# Side-chain swaps in a minibinder against peptide-methionine (R)-S-oxide reductase

Target, the therian reductase: MSPRRTRPRPLSLCLCLCLAAAAARGAAQSGSCRDKKNCKVVFSQQELRKRLTPLQYHVTQEKGTESAFEGEYTHHKDPGIYKCVVCGTPLFKSETKFDSSSGWPSFYDVINSEAITFTDDFSHGMHRVETSCSQCGAHLGHIFDDGPRPTGKRYCTNSASLSFTPADSSCAEGASGVGSPAQGDKTEL

Starting binder, 63 residues: DLEELLRREVGEFLMYVSPREFLQNFLEFMEERGYPGVSEDKEEQEKQFREFRRWFRENVLAQ

Predicted complex (target, then binder):
């Protein structure tokens, strides 16, 4: 007989409290628009499998996490806008990106408060808050409270969930000639 | 600061846990292995972090 009183982490008590809270909210309150079946932008899974890389599909559609330090945007510093790779919704400005020393792109603020949806996530026996695109439900990553001022937040985001539009994307140097929309060297200002 | 050191050395877990939970797990690991603290010797410190990464994957993420 082992009369040892282990002090396990209070995980079992925490799980009981979490289950009670979840029961009080009910399954209909799960957070992403995909779970509620009310996304404003919907694509068939067949289309997404054709358009997205296998990694992008796994991350955005199956809530995967890309390998640390391997993402295209982990160390990316160009000025511009990060967008949902699935639907193109603007999510983060480059000005809010910071070096978190994590293996994933990190932002301290969202481009606007309605761009991202938050969902409680109890996988791995721990509590996290999932971030997802508010328009199409694509999984983005998780939010944490260890970010810099002014927000104190870290939006830890998979590169595979993002596309990037540079701030200095090319455009005409100004008004070129009038008339037909002919583009070329012959009409310059 | 130990939290900052952990962030820099084992940041690959920061998609899974908050820094507070991370520190709690690291202290549990150190106690389990009988380490009095993070070694000042670089080779031993690297070994400690290698052992912690393995321990975390096996005892936290695999659950």
């Amino acid at each position: 007989m082992s009369p040892r009183r282990t002090r396990p982490r209070p995980l079992s008590l925490c799980l009981c409290l979490c289950l009670a809270a979840a029961a009080a909210r009910g399954a209909a309150q799960s957070g992403s628009c995909r779970d509620k079946k009310n996304c404003k932008v919907v694509f068939s899974q067949q289309e997404l499998r054709k358009r997205l890389t296998p990694l992008q599909y796994h991350v955005t559609q199956e809530k995967g996490t890309e390998s640390a330090f391997e993402g295209e945007y982990t160390h990316h510093k160009d000025p511009g806008i990060y967008k949902c790779v699935v639907c193109g919704t603007p999510l983060f400005k480059s000005e809010t990106k910071f070096d978190s020393s994590s293996g994933w792109p990190s932002f301290y603020d969202v481009i606007n408060s309605e761009a991202i949806t938050f969902t409680d996530d109890f996988s791995h026996g721990m509590h996290r808050v999932e971030t997802s695109c508010s328009q199409c439900g694509a999984h983005l990553g998780h939010i944490f409270d260890d970010g810099p001022r002014p927000t104190g937040k870290r939006y830890c985001t998979n590169s595979a969930s993002l596309s990037f539009t540079p701030a200095d994307s090319s455009c005409a140097e100004g008004a070129s000639g009038v008339g037909s929309p002919a583009q070329g060297d012959k009409t310059e200002l | 600061d130990l939290e900052e050191l952990l962030r820099r050395e084992v940041g690959e877990f920061l998609m899974y846990v908050s820094p507070r939970e991370f520190l709690q797990n690291f202290l549990e690991f150190m106690e389990e292995r009988g380490y009095p603290g993070v070694s000042e010797d670089k080779e031993e410190q690297e070994k400690q972090f290698r052992e912690f990464r393995r321990w975390f994957r096996e005892n936290v993420l695999a659950q």

The site combines strand residues of the target (R128, G141, H142, F144, R154, C156, T157) with several loops, including D99 to W104, H124 to M126 and those carrying T65, F69 and D146. In the starting model, the binder's second helix sets L14 against target S102 and M15 against W104 and the strands. Binder R7 in helix 1 and P19 in helix 3 both reach target D146, while L61 in helix 4 makes a backbone hydrogen bond to target H124.

All structures and outcomes here are computed predictions that have not been checked by experiment. Each design is compared with the template, meaning the best design so far, and every swap is in the binder.

## Helix 2 and its flanking contacts

The first design, Y16L/Q63I, is predicted to be strongly deleterious. In the template, binder Y16 lightly brushes target T65, W104, H124, M126, R128 and F144, and the terminal Q63 just reaches H124. After the swaps, the binder has no reliable placement. Leucine may be too short to cover the patch that the tyrosine ring spans, but its effect cannot be separated from that of Q63I.

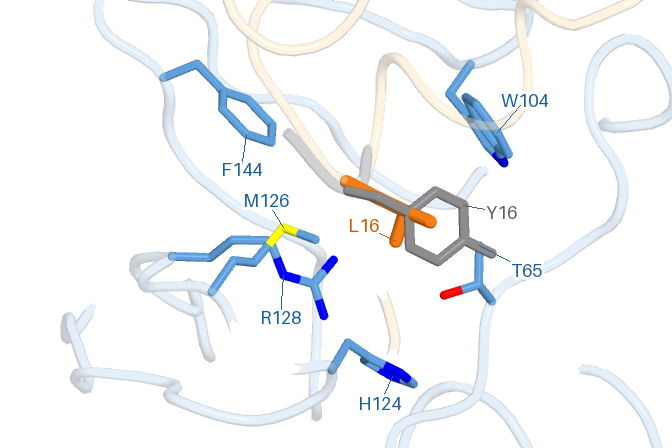
Y16L, with the old side chain in gray, the new one in orange, and target T65, W104, H124, M126, R128 and F144 in blue. Throughout, dashed lines are the polar contacts of just the one model drawn; a bond that most other predictions lack is treated as absent in the text.

With R7K/M15N, the modelled interaction gets much weaker. Binder M15 normally nestles among target T65, W104, G141, H142, C156 and T157, with a backbone hydrogen bond to R128. Binder R7 lies against target S101 and forms a salt bridge with D146. Asparagine is shorter and more polar than methionine, so it plausibly suits this partly aromatic pocket poorly, while lysine keeps arginine's charge but offers fewer hydrogen-bonding options. Either swap could be why the model no longer settles on a binding mode.

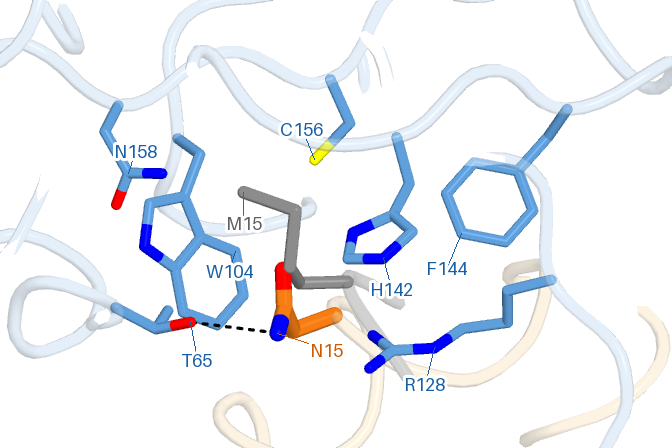
M15N among target T65, W104, R128, H142, F144, C156 and N158.

Y16D/N25M also comes out as highly deleterious in the prediction, and its docking is uncertain. Binder N25 has no stable target contact to lose, so suspicion falls on position 16, where a small charged group replaces a ring near target W104, M126 and F144. That reading fits the Y16L design too, although neither isolates the position.

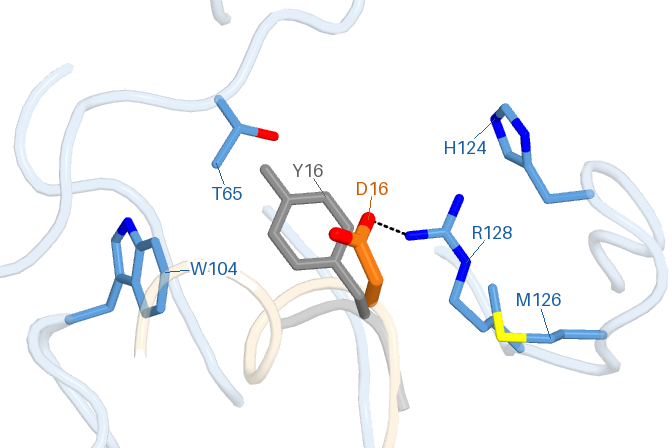
Y16D beside target T65, W104, H124, M126 and R128.

P19M/N25L is predicted to be neutral. Binder M19 rests on target D146 as the proline does and adds a backbone hydrogen bond to it, while position 25 still has no steady partner. Elsewhere, binder V17 gains a backbone hydrogen bond to target R154, but M15 loses its packing against target G141. Binder R7 gives up both its salt bridge to D146 and its proximity to the like-charged R154. The gains and losses may simply cancel, and the template stays unchanged.

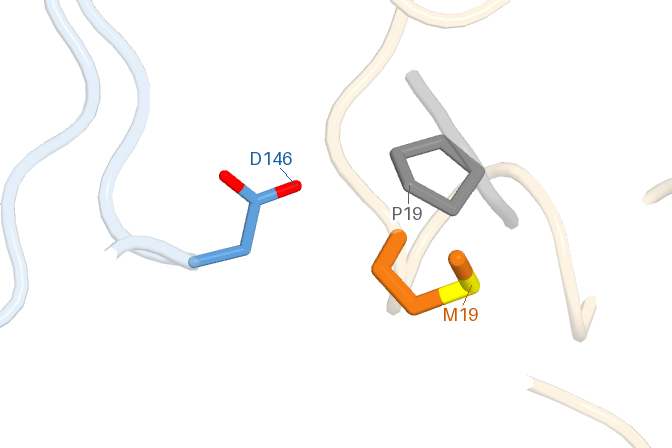
P19M next to target D146.

For M15E/E28D, the prediction is a far weaker interaction. No dependable pose emerges, so the explanation rests on the old contacts. Glutamate is about as long as methionine, but burying its charge beside target W104 and C156 is probably costly. Shortening binder E28 could also disturb its salt bridge with target R9.

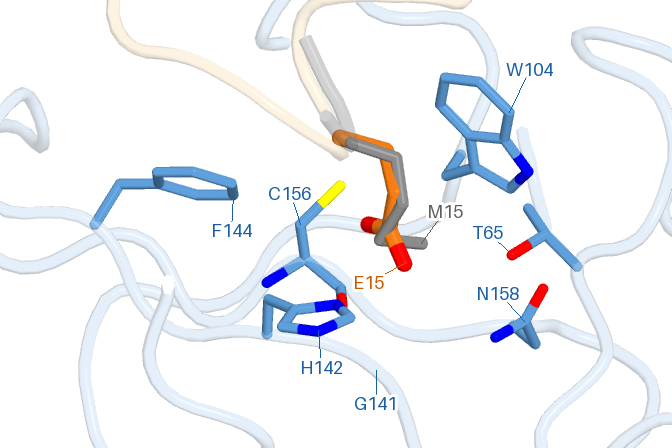
M15E with target T65, W104, G141, H142, F144, C156 and N158.

Swapping two neighbours together, M15L/Y16P, is expected to be severely deleterious. The model cannot place this binder with confidence. Leucine preserves hydrophobicity, but its branched shape may not fit where the slender methionine does. Proline removes both the aromatic ring and a backbone NH, and could distort the end of helix 2.

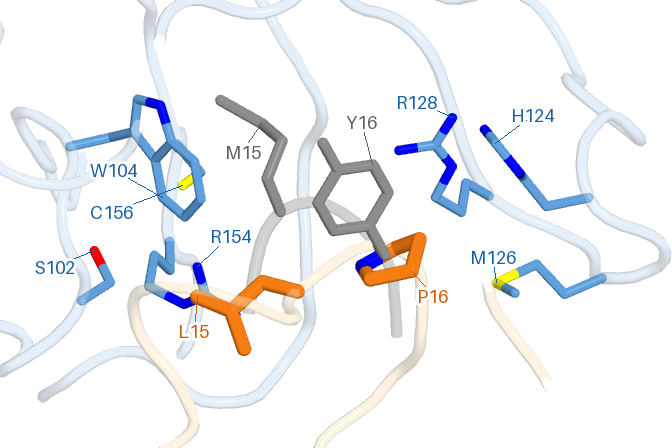
M15L/Y16P laid onto the template's pose, with target S102, W104, H124, M126, R128, R154 and C156.

The single swap G11L makes the modelled interaction weaker. Binder G11 skims the target loop from S101 to W104, and with leucine there the pose becomes uncertain. Glycine lets a helix approach another backbone very closely, so the likely problem is a lack of room for a side chain.

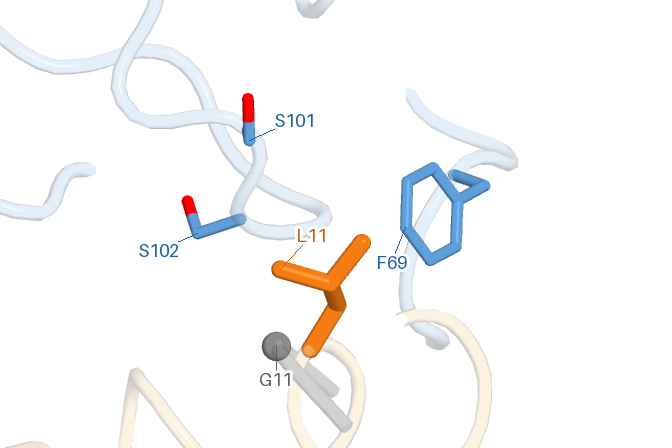
G11L near target F69, S101 and S102.

## The interface edge and the target's S101 to W104 loop

E28D/Q63Y is predicted to be deleterious. The contacts at stake are binder E28's salt bridge to target R9 and Q63's glancing contact with target H124. Aspartate may fall short of its partner, or tyrosine may be awkward at the terminus, but without a trustworthy pose the cause remains open.

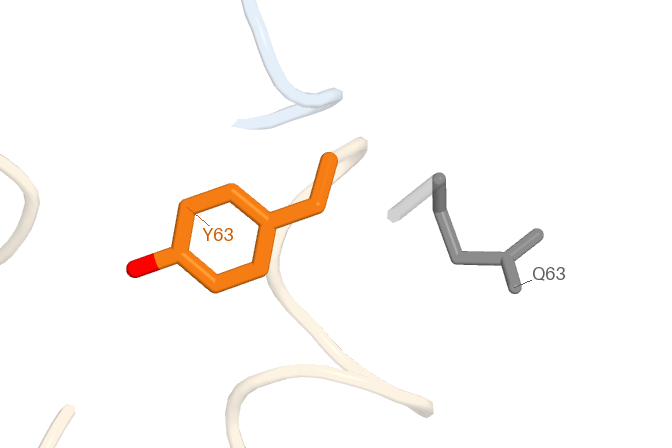
Q63Y laid onto the template's pose, with no target residue near enough to draw.

With V10F, the modelled interaction gets much stronger, and this design becomes the template. Neither valine nor phenylalanine makes a lasting target contact from this position in the loop before helix 2, so direct contacts do not explain the gain. One possibility is that the larger ring packs within the binder and helps hold helix 2 in place.

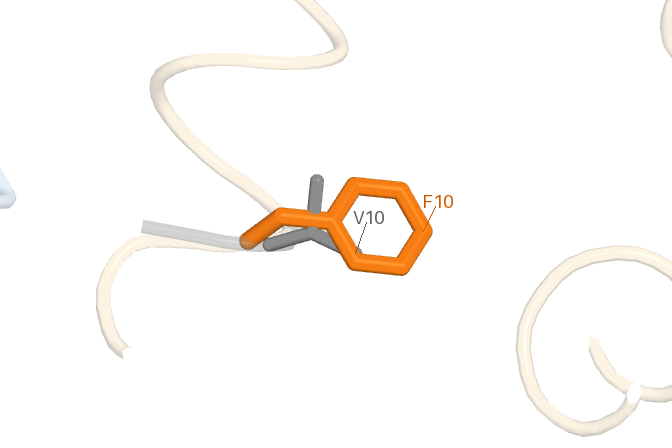
V10F, with no target residue within drawing distance.

On that background, G11S/E28Q is predicted to be strongly deleterious. In the current template, binder G11 forms a backbone-to-backbone hydrogen bond with target G103, and E28 no longer has a steady target partner. Serine at 11 instead presses against target F69 and S102, the G103 bond is gone, and binder M15 loses its contact with target H142. E28Q may contribute, but together with G11L this suggests that even a small side chain at 11 disturbs the seating of the helix.

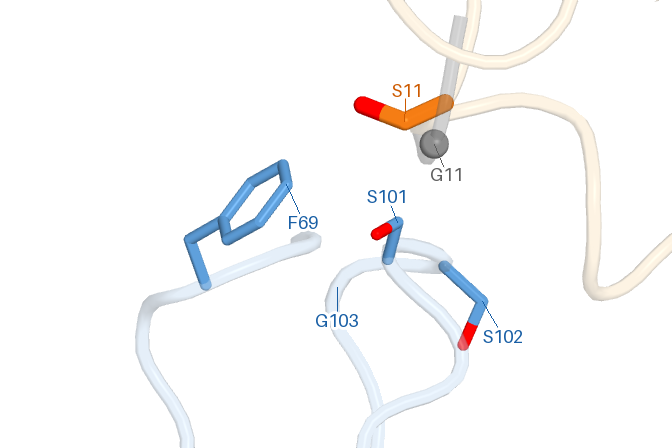
G11S beside target F69, S101, S102 and G103.

## Helices 1 and 3 around the central pocket

Q24R/N25D is beneficial in the prediction, and both swaps join V10F in the template. Neither original residue holds a contact with the target. The new R24 grazes target P8 and R9, D25 stays unengaged, and binder Y16 now packs against target H124. An arginine brushing another arginine is no obvious advantage, so the closer seating of Y16 may matter more. Neither swap can be credited alone.

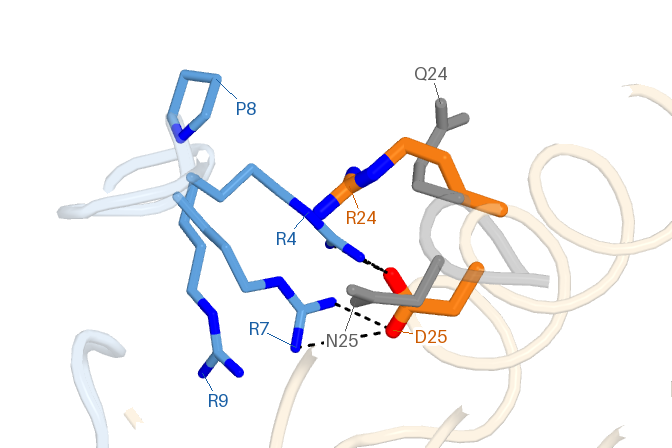
Q24R/N25D with target R4, R7, P8 and R9.

R7H/M15L greatly weakens the modelled interaction. In this template, binder R7 hydrogen-bonds to the backbones of target S100 and D146 and pairs with the charge of D146. Histidine, shorter and mostly uncharged, is unlikely to do the same. Leucine again replaces methionine in the pocket by target W104, and again no clear pose results. Every design that alters M15 fares badly, though each carries a second swap.

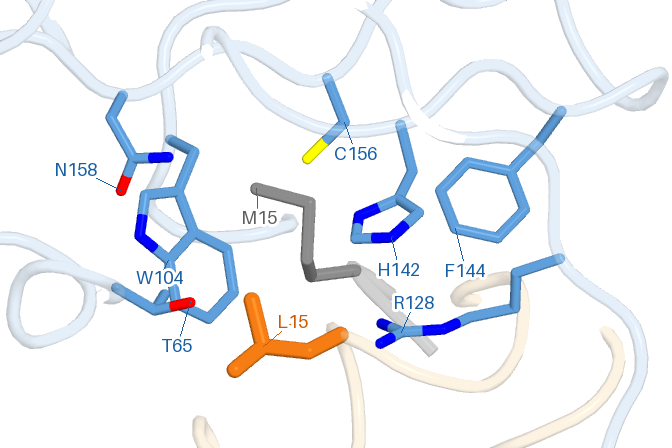
M15L among target T65, W104, R128, H142, F144, C156 and N158.

On its own, R8K is predicted to be neutral, so the template is kept. Arginine and lysine both make only marginal contact with target S101 from here, and the positive charge is preserved, so little changes at the interface.

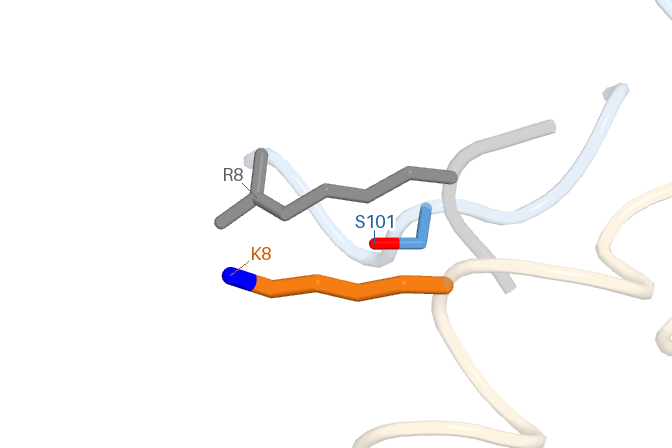
R8K next to target S101.

In E3R/R8K, the same swap gains a partner, and the modelled interaction gets weaker. Binder K8 still just reaches target S101, and position 3 has no persistent target contact before or after. Since R8K alone is neutral, E3R is the likely cause, although the contacts do not show why. Reversing a negative charge near the start of a helix may destabilize the helix itself.

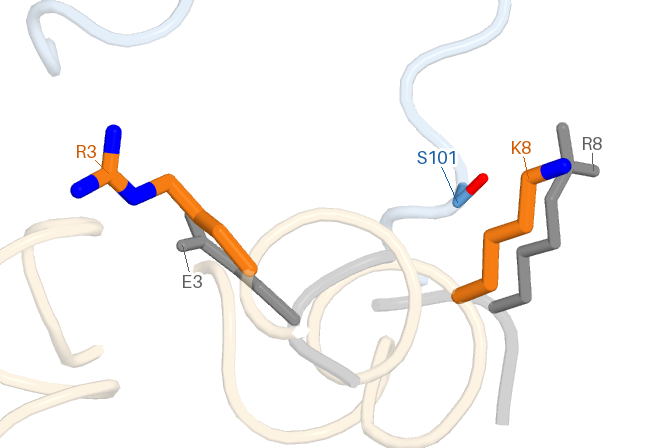
E3R/R8K with target S101.

R8K/F22L is predicted to be beneficial and becomes the template. Binder K8 keeps the light touch on target S101, and neither residue at 22 engages the target steadily. Binder Y16, however, gains packing against target M126. The neutral result for R8K points to F22L, at least alongside K8, perhaps through internal repacking that shifts Y16.

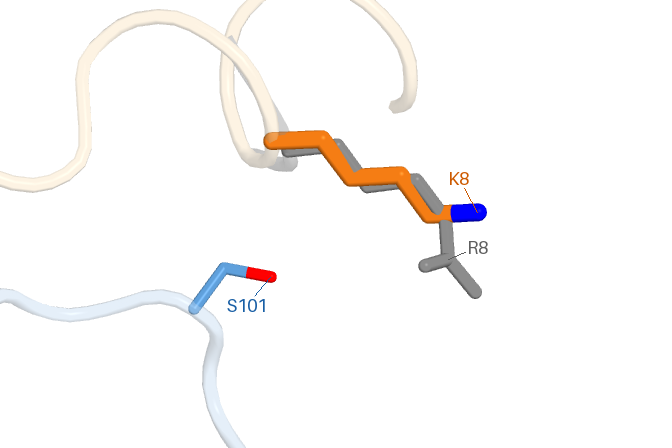
R8K, from the R8K/F22L design, beside target S101.

## The interface as a whole

The best design overall carries R8K/V10F/F22L/Q24R/N25D. Its modelled interaction is much stronger than that of the starting binder, and its interface is predicted with confidence.

Final sequence: DLEELLRKEFGEFLMYVSPRELLRDFLEFMEERGYPGVSEDKEEQEKQFREFRRWFRENVLAQ

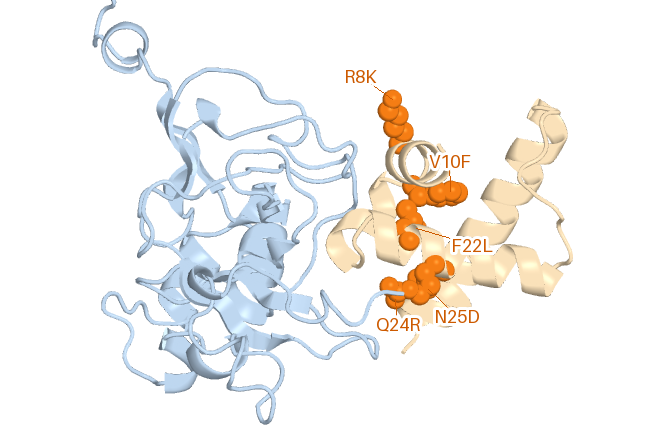
The final complex, with the target in pale blue, the binder in pale orange and the side chains that differ from the start as orange spheres.

The predictions favor a binder centred on helix 2. They favor flexible, unbranched methionine at 15 for the pocket around target W104, H142 and C156, glycine at 11 for the backbone bond to G103, and tyrosine at 16 to lie against H124 and M126. Binder L14 adds packing on target S102 and a backbone hydrogen bond to R154.

Around that core, binder R7 hydrogen-bonds to target S100 and S101 in the final model, P19 rests on D146, and L61 and Q63 hold the H124 loop. The predicted gains come from positions with little or no target contact: an aromatic ring at 10, leucine at 22, and the R24/D25 pair.

The predictions argue against adding a side chain at 11 or putting arginine at 3. On the less certain evidence of paired swaps, they also disfavor polar, charged or branched replacements at 15, loss of the ring at 16, and shorter substitutes for arginine at 7.